Interface mutations in a minibinder designed against a Bacillaceae four helix bundle protein

The starting design was a 77-residue minibinder, modelled with its β-strands lying against the helices of the target, a four helix bundle protein from Bacillaceae. All structures and binding effects described here were computed, and none was measured.

Target sequence: MQNKRLYLPDYHNLIVYQKAMDLVDLIKLLKVKLPSKEEQRLWKLVTSIPVRIAYGNSQFYENQKDYSLKMALNSARKVNELLLSISNERAIDQRIFQDLTGITIEICKILSRMINRETK

Starting design: MTFEEFKKELIKLAKENGNKELVKLLEKMDDPVMVYLSEKLLVIGFPLKGKLYSIIAEGETIEELFSGDFKVVEIDD

The predicted pose of the binder on its target:
């Protein structure tokens, strides 16, 4: 299936969405055995970022879009907290950890700029 | 390809791989708001009854993504 831009052209081109999917892909590389509840929480928080960006981008009402982006930002901050907690309690590859936190921080910065621009 | 066409293809793949629970879920969901599919990862963001959810499947091949276990998480919490 080549070039299926008919799905959702707007959010696919957003840099913040692309970084959010990079984060999701990188979570597979963490290779740490987590309790089932903690693993579900990690996946819940990590996948909520790109889903909220895509959902917010599809909304025409500014308040609904802004709410979705704020929820994505909140999830990204919680991902960073959870990654720090995991790194403190478990042996993880420090290169993978730095890549994950670096992308997460970058996502937070982009989302903050997007939200602040809407308040002007 | 539209999200409706994507939904039909996802259902077809799940049926071909015998995953009755995934088929049931895909048939109940409203149109997805996000679909990501690679050879090793499937993530679907979708609304259902006013809430947002993620389906996540991990694997090493497309067939494994649709035949294996999957997670469903509510992201509105």
């Amino acid at each position: 299936m080549q070039n299926k831009r008919l799905y959702l052209p707007d959010y696919h081109n957003l840099i913040v969405y692309q970084k959010a999917m990079d984060l999701v892909d990188l979570i597979k590389l963490l290779k740490v055995k987590l309790p089932s509840k903690e693993e579900q929480r990690l996946w819940k928080l990590v996948t909520s970022i790109p889903v909220r960006i895509a959902y917010g981008n599809s909304q025409f009402y500014e308040n609904q879009k802004d709410y979705s982006l704020k929820m994505a930002l909140n999830s990204a901050r919680k991902v960073n907290e959870l990654l720090l907690s995991i790194s403190n309690e478990r042996a993880i590859d420090q290169r993978i950890f730095q890549d994950l936190t670096g992308i997460t921080i970058e996502i937070c910065k982009i989302l903050s700029r997007m939200i602040n621009r809407e308040t002007k | 390809m539209t999200f409706e066409e994507f939904k039909k293809e996802l259902i077809k793949l799940a049926k071909e791989n015998g995953n009755k629970e995934l088929v049931k879920l895909l048939e109940k969901m409203d149109d997805p708001v996000m679909v990501y599919l690679s050879e090793k990862l499937l993530v679907i963001g979708f609304p259902l009854k006013g809430k947002l959810y993620s389906i996540i499947a991990e694997g090493e091949t497309i067939e494994e993504l649709f035949s294996g276990d999957f997670k469903v998480v509510e992201i509105d919490d």

Binder V33, M34, L52 and I75 covered a largely hydrophobic stretch of the target that included Y17, M21, P50, V51, A54 and Y55. Binder I56, E58 and K71 gathered around target W43. Hydrogen bonds joined binder Y36 to target D25 and binder S54 to target T47. At one end of the binder, F3 and F6 rested on the target's N-terminal loop; at the other, D76 and D77 formed salt bridges with target R52 and K44, respectively. Each mutant was built on, and compared with, the best design so far, called the reference.

D77E was predicted to be neutral. The aspartate had paired with target K44, whereas the longer glutamate only brushed target R52, Y67 and M71. This suggested that the terminal salt bridge contributed little, as is common for exposed ion pairs. The starting design remained the reference.

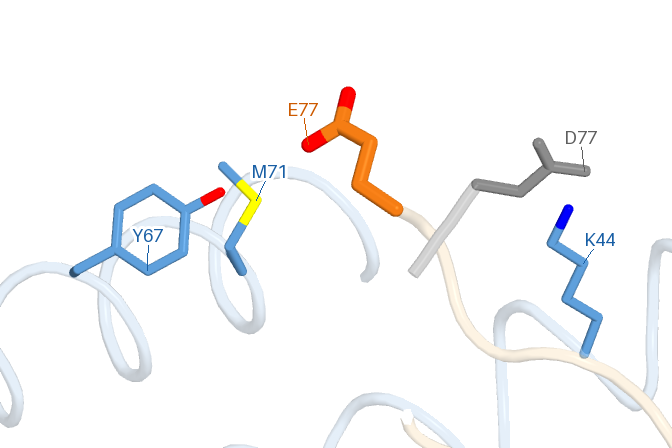
D77E with target K44, Y67 and M71, showing the old side chain in gray, the new one in orange and target residues in blue. The close-ups each come from a single predicted structure, whose polar contacts are dashed; the text goes by what most predictions agree on, which may be fewer bonds.

V73A made no appreciable difference to the prediction and was not kept. Alanine still lay against target K44, as valine had, although binder D77 lost its packing on that lysine. A small side chain appeared sufficient at this position in the fourth strand.

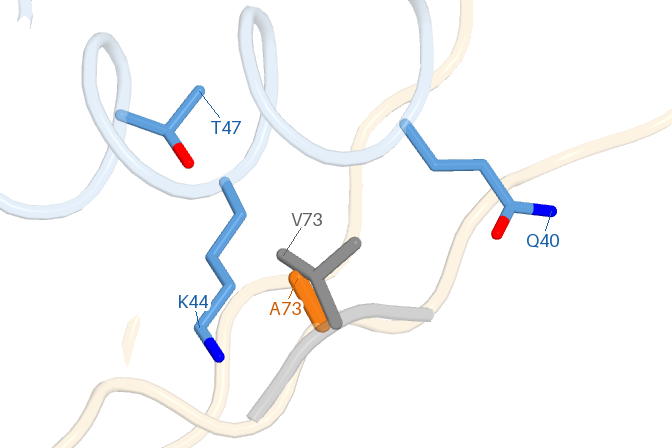
V73A with target Q40, K44 and T47.

F3Y+E58P+K71E gave a predicted loss and was discarded. In the reference, binder F3 had contacted target Y7 and L8, binder E58 target W43, and binder K71 target E39 and W43. The mutant could not be placed reliably on the target, so its contacts were unknown. Proline may have disrupted the third strand, and E71 may have been repelled by target E39, but the three effects could not be separated.

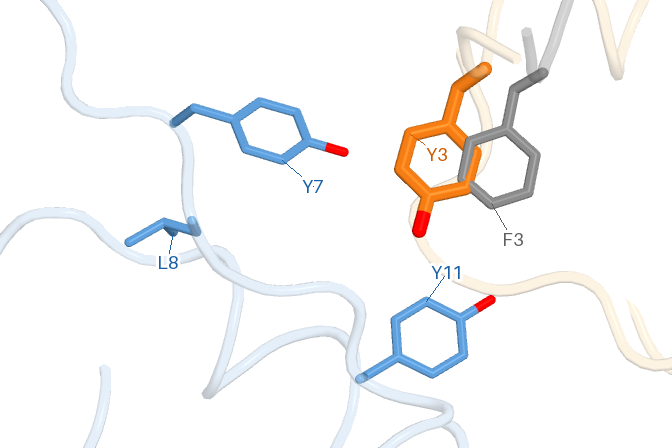
F3Y with target Y7, L8 and Y11.

V33L+Y36E+L52F was predicted to be deleterious, and the reference stood. Binder L33 still met target Y55, and binder F52 still met target R52 and Y55. At position 36, glutamate stayed against target M21 but hydrogen-bonded to target Y17 instead of D25. Binder V43 also lost contact with target T47. A carboxylate near the acidic D25 was a plausible cost, though the two enlarged hydrophobic side chains may have contributed.

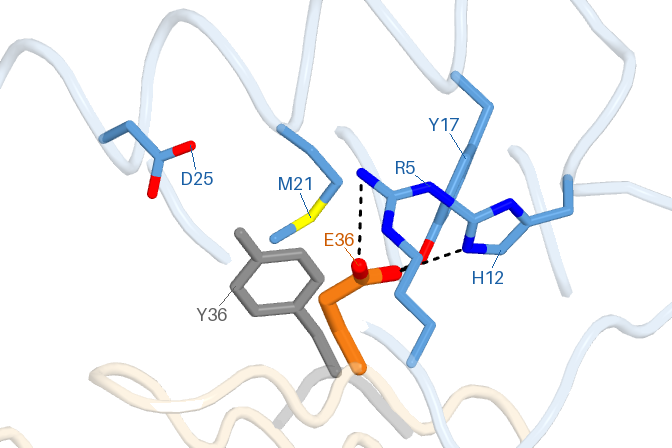
Y36E with target R5, H12, Y17, M21 and D25.

F6K produced a predicted gain and became the reference. The phenylalanine, in the binder's first helix, had rested on target M1 and Y7, while the lysine only grazed target P9. Binder D77 also ceased to pack on target K44. These reduced contacts did not explain the gain, although a flexible polar residue may have suited the edge of the target's loop better than an aromatic ring.

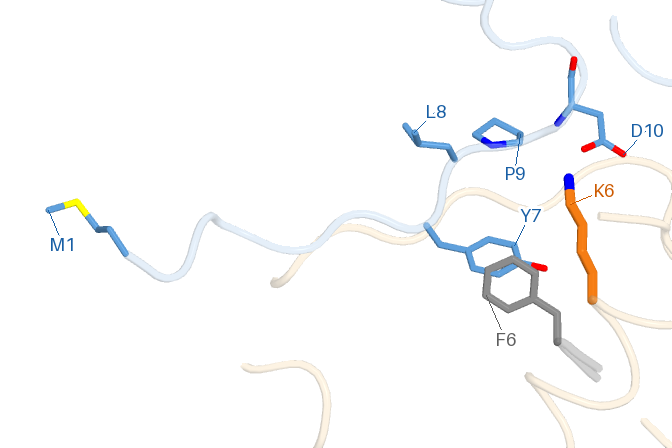
F6K with target M1, Y7, L8, P9 and D10.

D76Y led to a predicted loss and was not retained. In the F6K reference, this tail aspartate formed its salt bridge with target K44. Tyrosine made only glancing contact with target K44 and R52, and elsewhere binder I75 gained packing on target R52 while binder K71 left target W43. The ring apparently offered too little to replace a negative charge beside two basic residues.

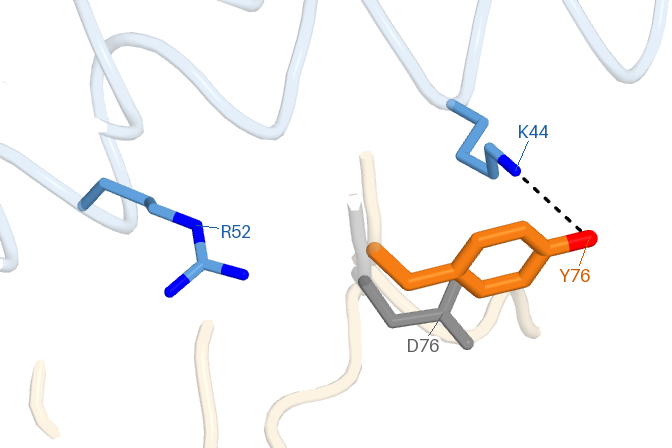
D76Y with target K44 and R52.

For D77N, the predicted effect was neutral, and aspartate was kept. Binder D77 now lay only loosely near target M71 and K78, and asparagine was similarly marginal near target Y67 and M71. As with D77E, the identity of the terminal residue seemed to matter little.

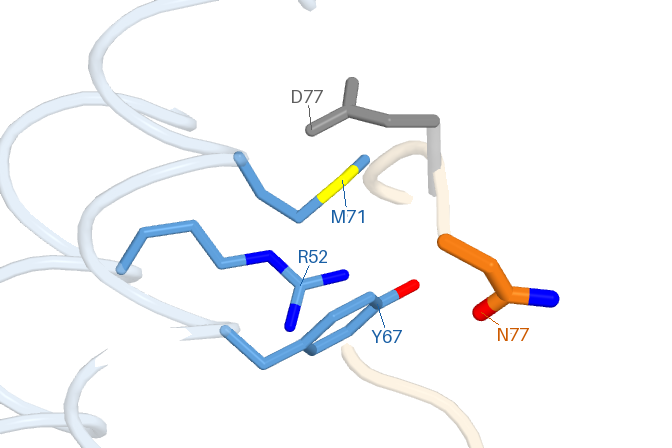
D77N with target R52, Y67 and M71, with the old binder superimposed on the new pose.

E39D was also predicted to be neutral, leaving the reference unchanged. This binder loop position had no persistent contact with the target in either form, and the mutation shortened the side chain without altering its charge.

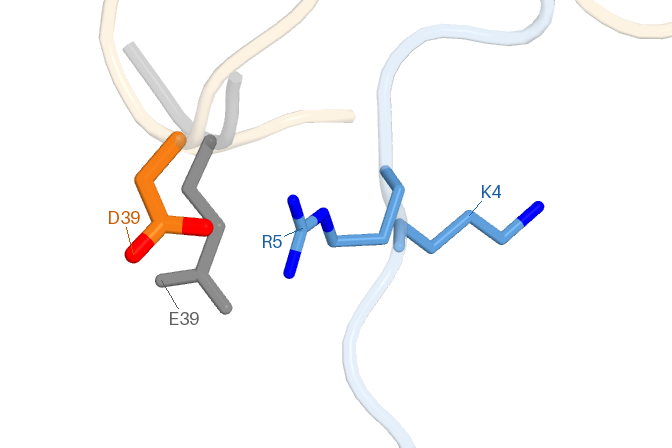
Binder mutation E39D with target K4 and R5.

E74D brought neither a predicted gain nor a loss and was not adopted. Both acidic residues merely skimmed target K44. Elsewhere, binder F3 regained packing on target L8, binder I75 and D77 gained backbone hydrogen bonds to target R52 and K44, respectively, and binder K71 lost contact with target W43. Added contacts at the periphery thus did not guarantee a better prediction.

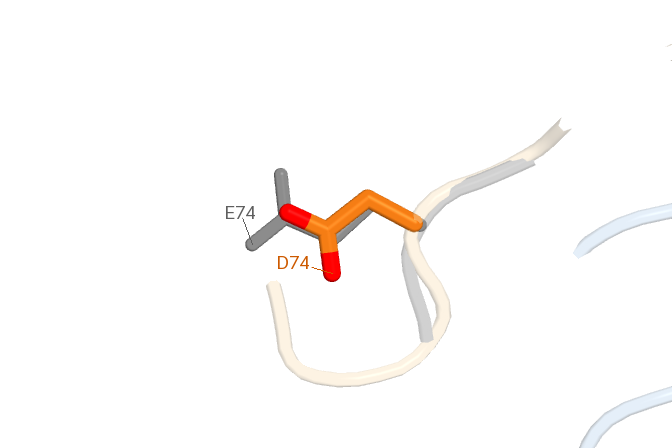
E74D, with no target residue near enough to be drawn.

M1K+L37T+V73G was predicted to be deleterious and was dropped. Binder residue 1 went from no stable contact to a faint one with target Y7, and T37 settled against target L6, where leucine had only brushed L6 and Y7. Glycine gave up valine's contact with target K44, and binder K71 lost target W43. Since alanine had been tolerated at position 73, removing the side chain entirely may have cost both packing and strand stability, but V73G was not tested alone.

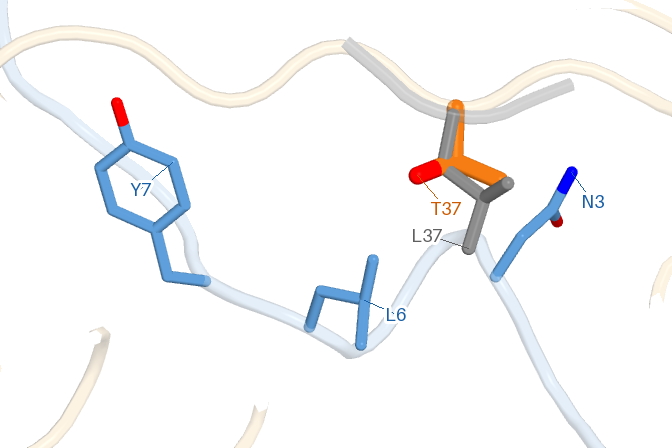
L37T with target N3, L6 and Y7.

L52N caused a large predicted loss and was rejected. The leucine, in the third strand, had packed against target R52 and Y55, and with asparagine no reliable binding mode emerged. A short polar amide was probably a poor match for the tyrosine ring and the aliphatic part of the arginine, pointing to position 52 as a hydrophobic anchor.

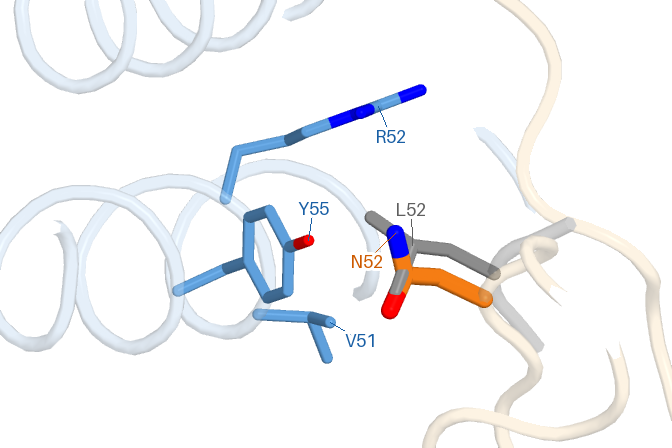
L52N with target V51, R52 and Y55.

L41Y resulted in a predicted loss, so leucine stayed. It had lightly touched target M21, V24, D25 and K28, whereas tyrosine pressed against target D25, K28 and W43. Binder E58 and K71 both lost their contacts with that tryptophan. The larger ring may therefore have gained its own packing by displacing that of its neighbours.

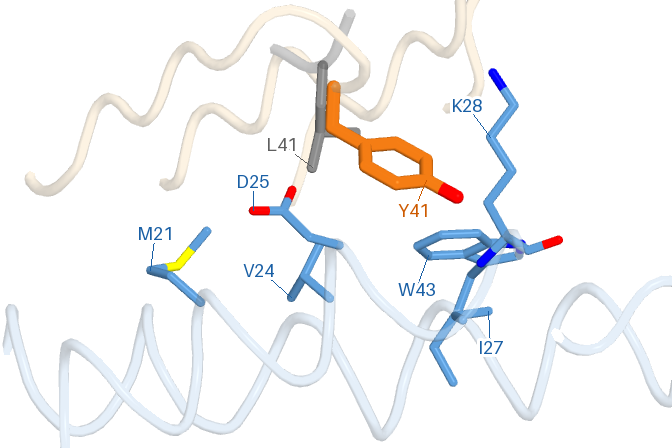
L41Y with target M21, V24, D25, I27, K28 and W43.

K12E+S38T+P47I was predicted to be beneficial, and all three mutations entered the reference. Binder positions 12 and 38 made no lasting target contact before or after. Proline 47 had made none either, but isoleucine reached target Y55. In addition, binder V33 gained contact with target A54, and binder K71 packed against target E39 and formed a salt bridge with it. A strand-favoring hydrophobic residue beside the tyrosine ring was a plausible source of the gain, although no mutant isolated it.

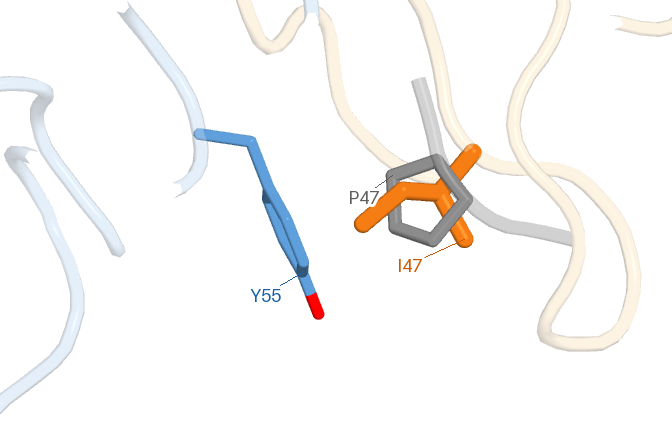
P47I with target Y55.

V43E was predicted to be strongly deleterious and was not carried forward. The valine, in the second strand, had sat against target T47, and the mutant had no dependable modelled position on the target. Glutamate probably brought an unpaired charge into a sheltered, mostly nonpolar site near target M21 and V24.

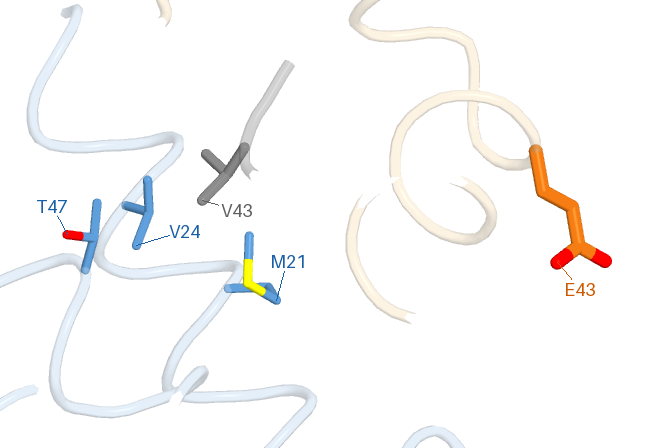
V43E with target M21, V24 and T47, with the mutant superimposed on the earlier design's pose.

P32I+L48Y+V73I yielded a predicted gain and replaced the reference. Binder positions 32 and 48 did not consistently touch the target in either design. Isoleucine 73 kept valine's contact with target K44 and extended to target W43, while binder V43 and K71 lost their packing on target T47 and E39, respectively. Better coverage of the tryptophan or a more regular first strand without proline could have helped, but the contributions were not resolved.

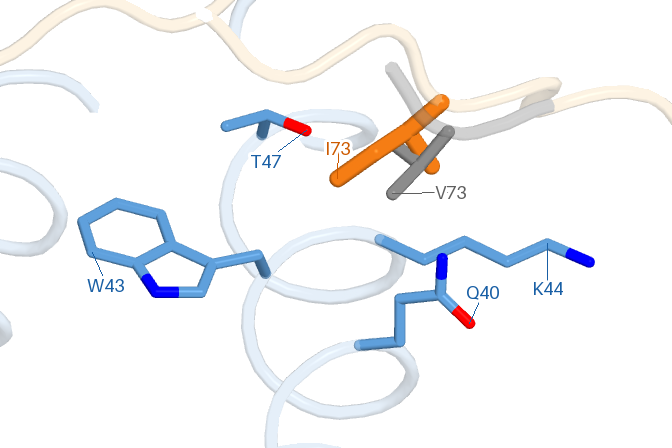
V73I with target Q40, W43, K44 and T47.

L52M left the prediction essentially unchanged, and leucine was retained. Methionine preserved the contact with target Y55 and exchanged target R52 for V51. Set beside L52N, this suggested that the position depended more on hydrophobic character than on the exact shape of leucine.

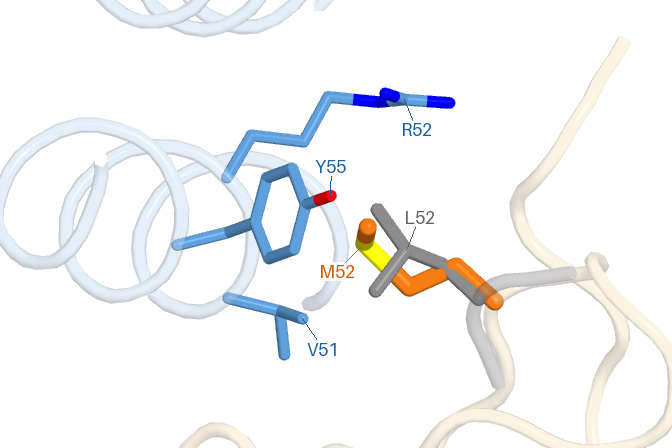
L52M with target V51, R52 and Y55.

With G45M the predicted loss was large, and the reference stood. The glycine, in the second strand, had just reached target V51, and the methionine mutant could not be positioned with confidence. The sheet probably approached the target helix too closely here to admit a long side chain, so even a residue with little contact could be important.

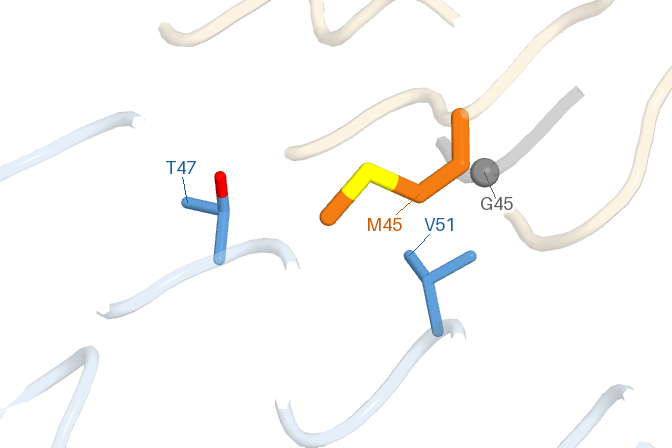
G45M with target T47 and V51.

L25I was predicted to be beneficial and became the reference. Neither residue, in the binder's second helix, made sustained contact with the target. However, new main-chain hydrogen bonds linked binder M1 to target Y7 and binder F3 to target R5, and F3 also packed against that arginine. The effect appeared indirect, perhaps through altered internal packing that aligned the binder's N-terminus with the target loop.

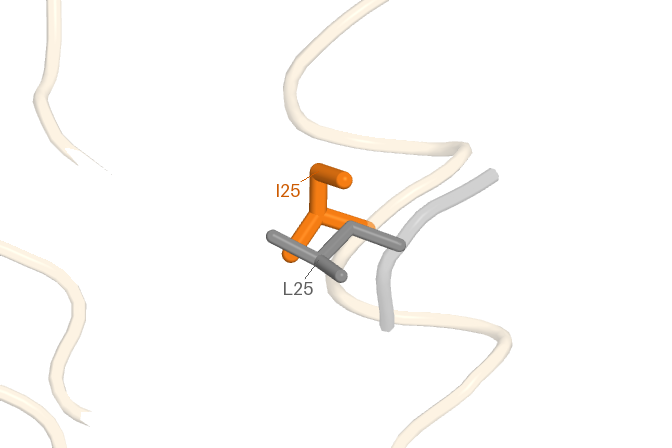
L25I, with no target residue near enough to be drawn.

This mutant was the best design overall. It carried F6K+K12E+L25I+P32I+S38T+P47I+L48Y+V73I, showed a large predicted gain over the starting design, and had a confidently modelled interface.

Final design: MTFEEKKKELIELAKENGNKELVKILEKMDDIVMVYLTEKLLVIGFIYKGKLYSIIAEGETIEELFSGDFKVIEIDD

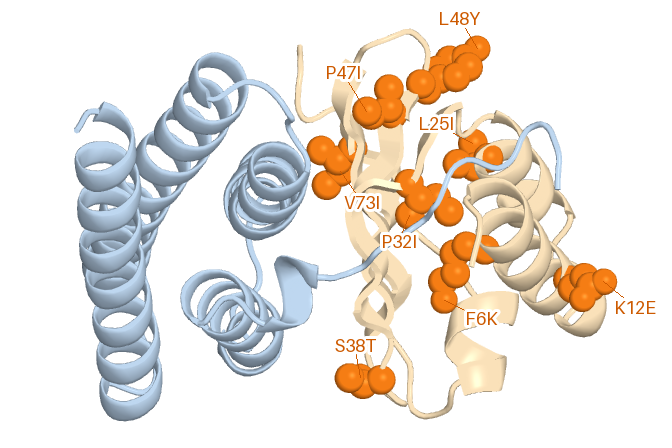
The whole final complex, with the target in pale blue, the binder in pale orange and side chains that differ from the start as orange spheres.

Taken together, the predictions favored a binder with a closely fitting hydrophobic sheet. In the final model, binder V33, M34, I47, L52 and I75 covered the target surface around V51, A54 and Y55, with leucine or methionine suitable at position 52. Binder V43 met target M21, and binder I56 and I73 joined the long side chains of E58 and K71 around target W43. The predictions supported keeping a compact nonpolar residue at binder position 43, glycine at 45 and leucine rather than tyrosine at 41.

Polar contacts completed the favored interface. Binder Y36 and S54 hydrogen-bonded to target D25 and T47, respectively, though neither was mutated alone. The acidic tail faced target K44 and R52, with charge appearing to matter more at binder position 76 than at 77. Along the target's N-terminal loop, the best model used main-chain pairing, and lysine was preferred to phenylalanine at binder position 6. The changes most clearly to avoid, judging by the largest predicted losses, were a short polar residue at binder position 52, a negative charge at 43 and bulk at 45.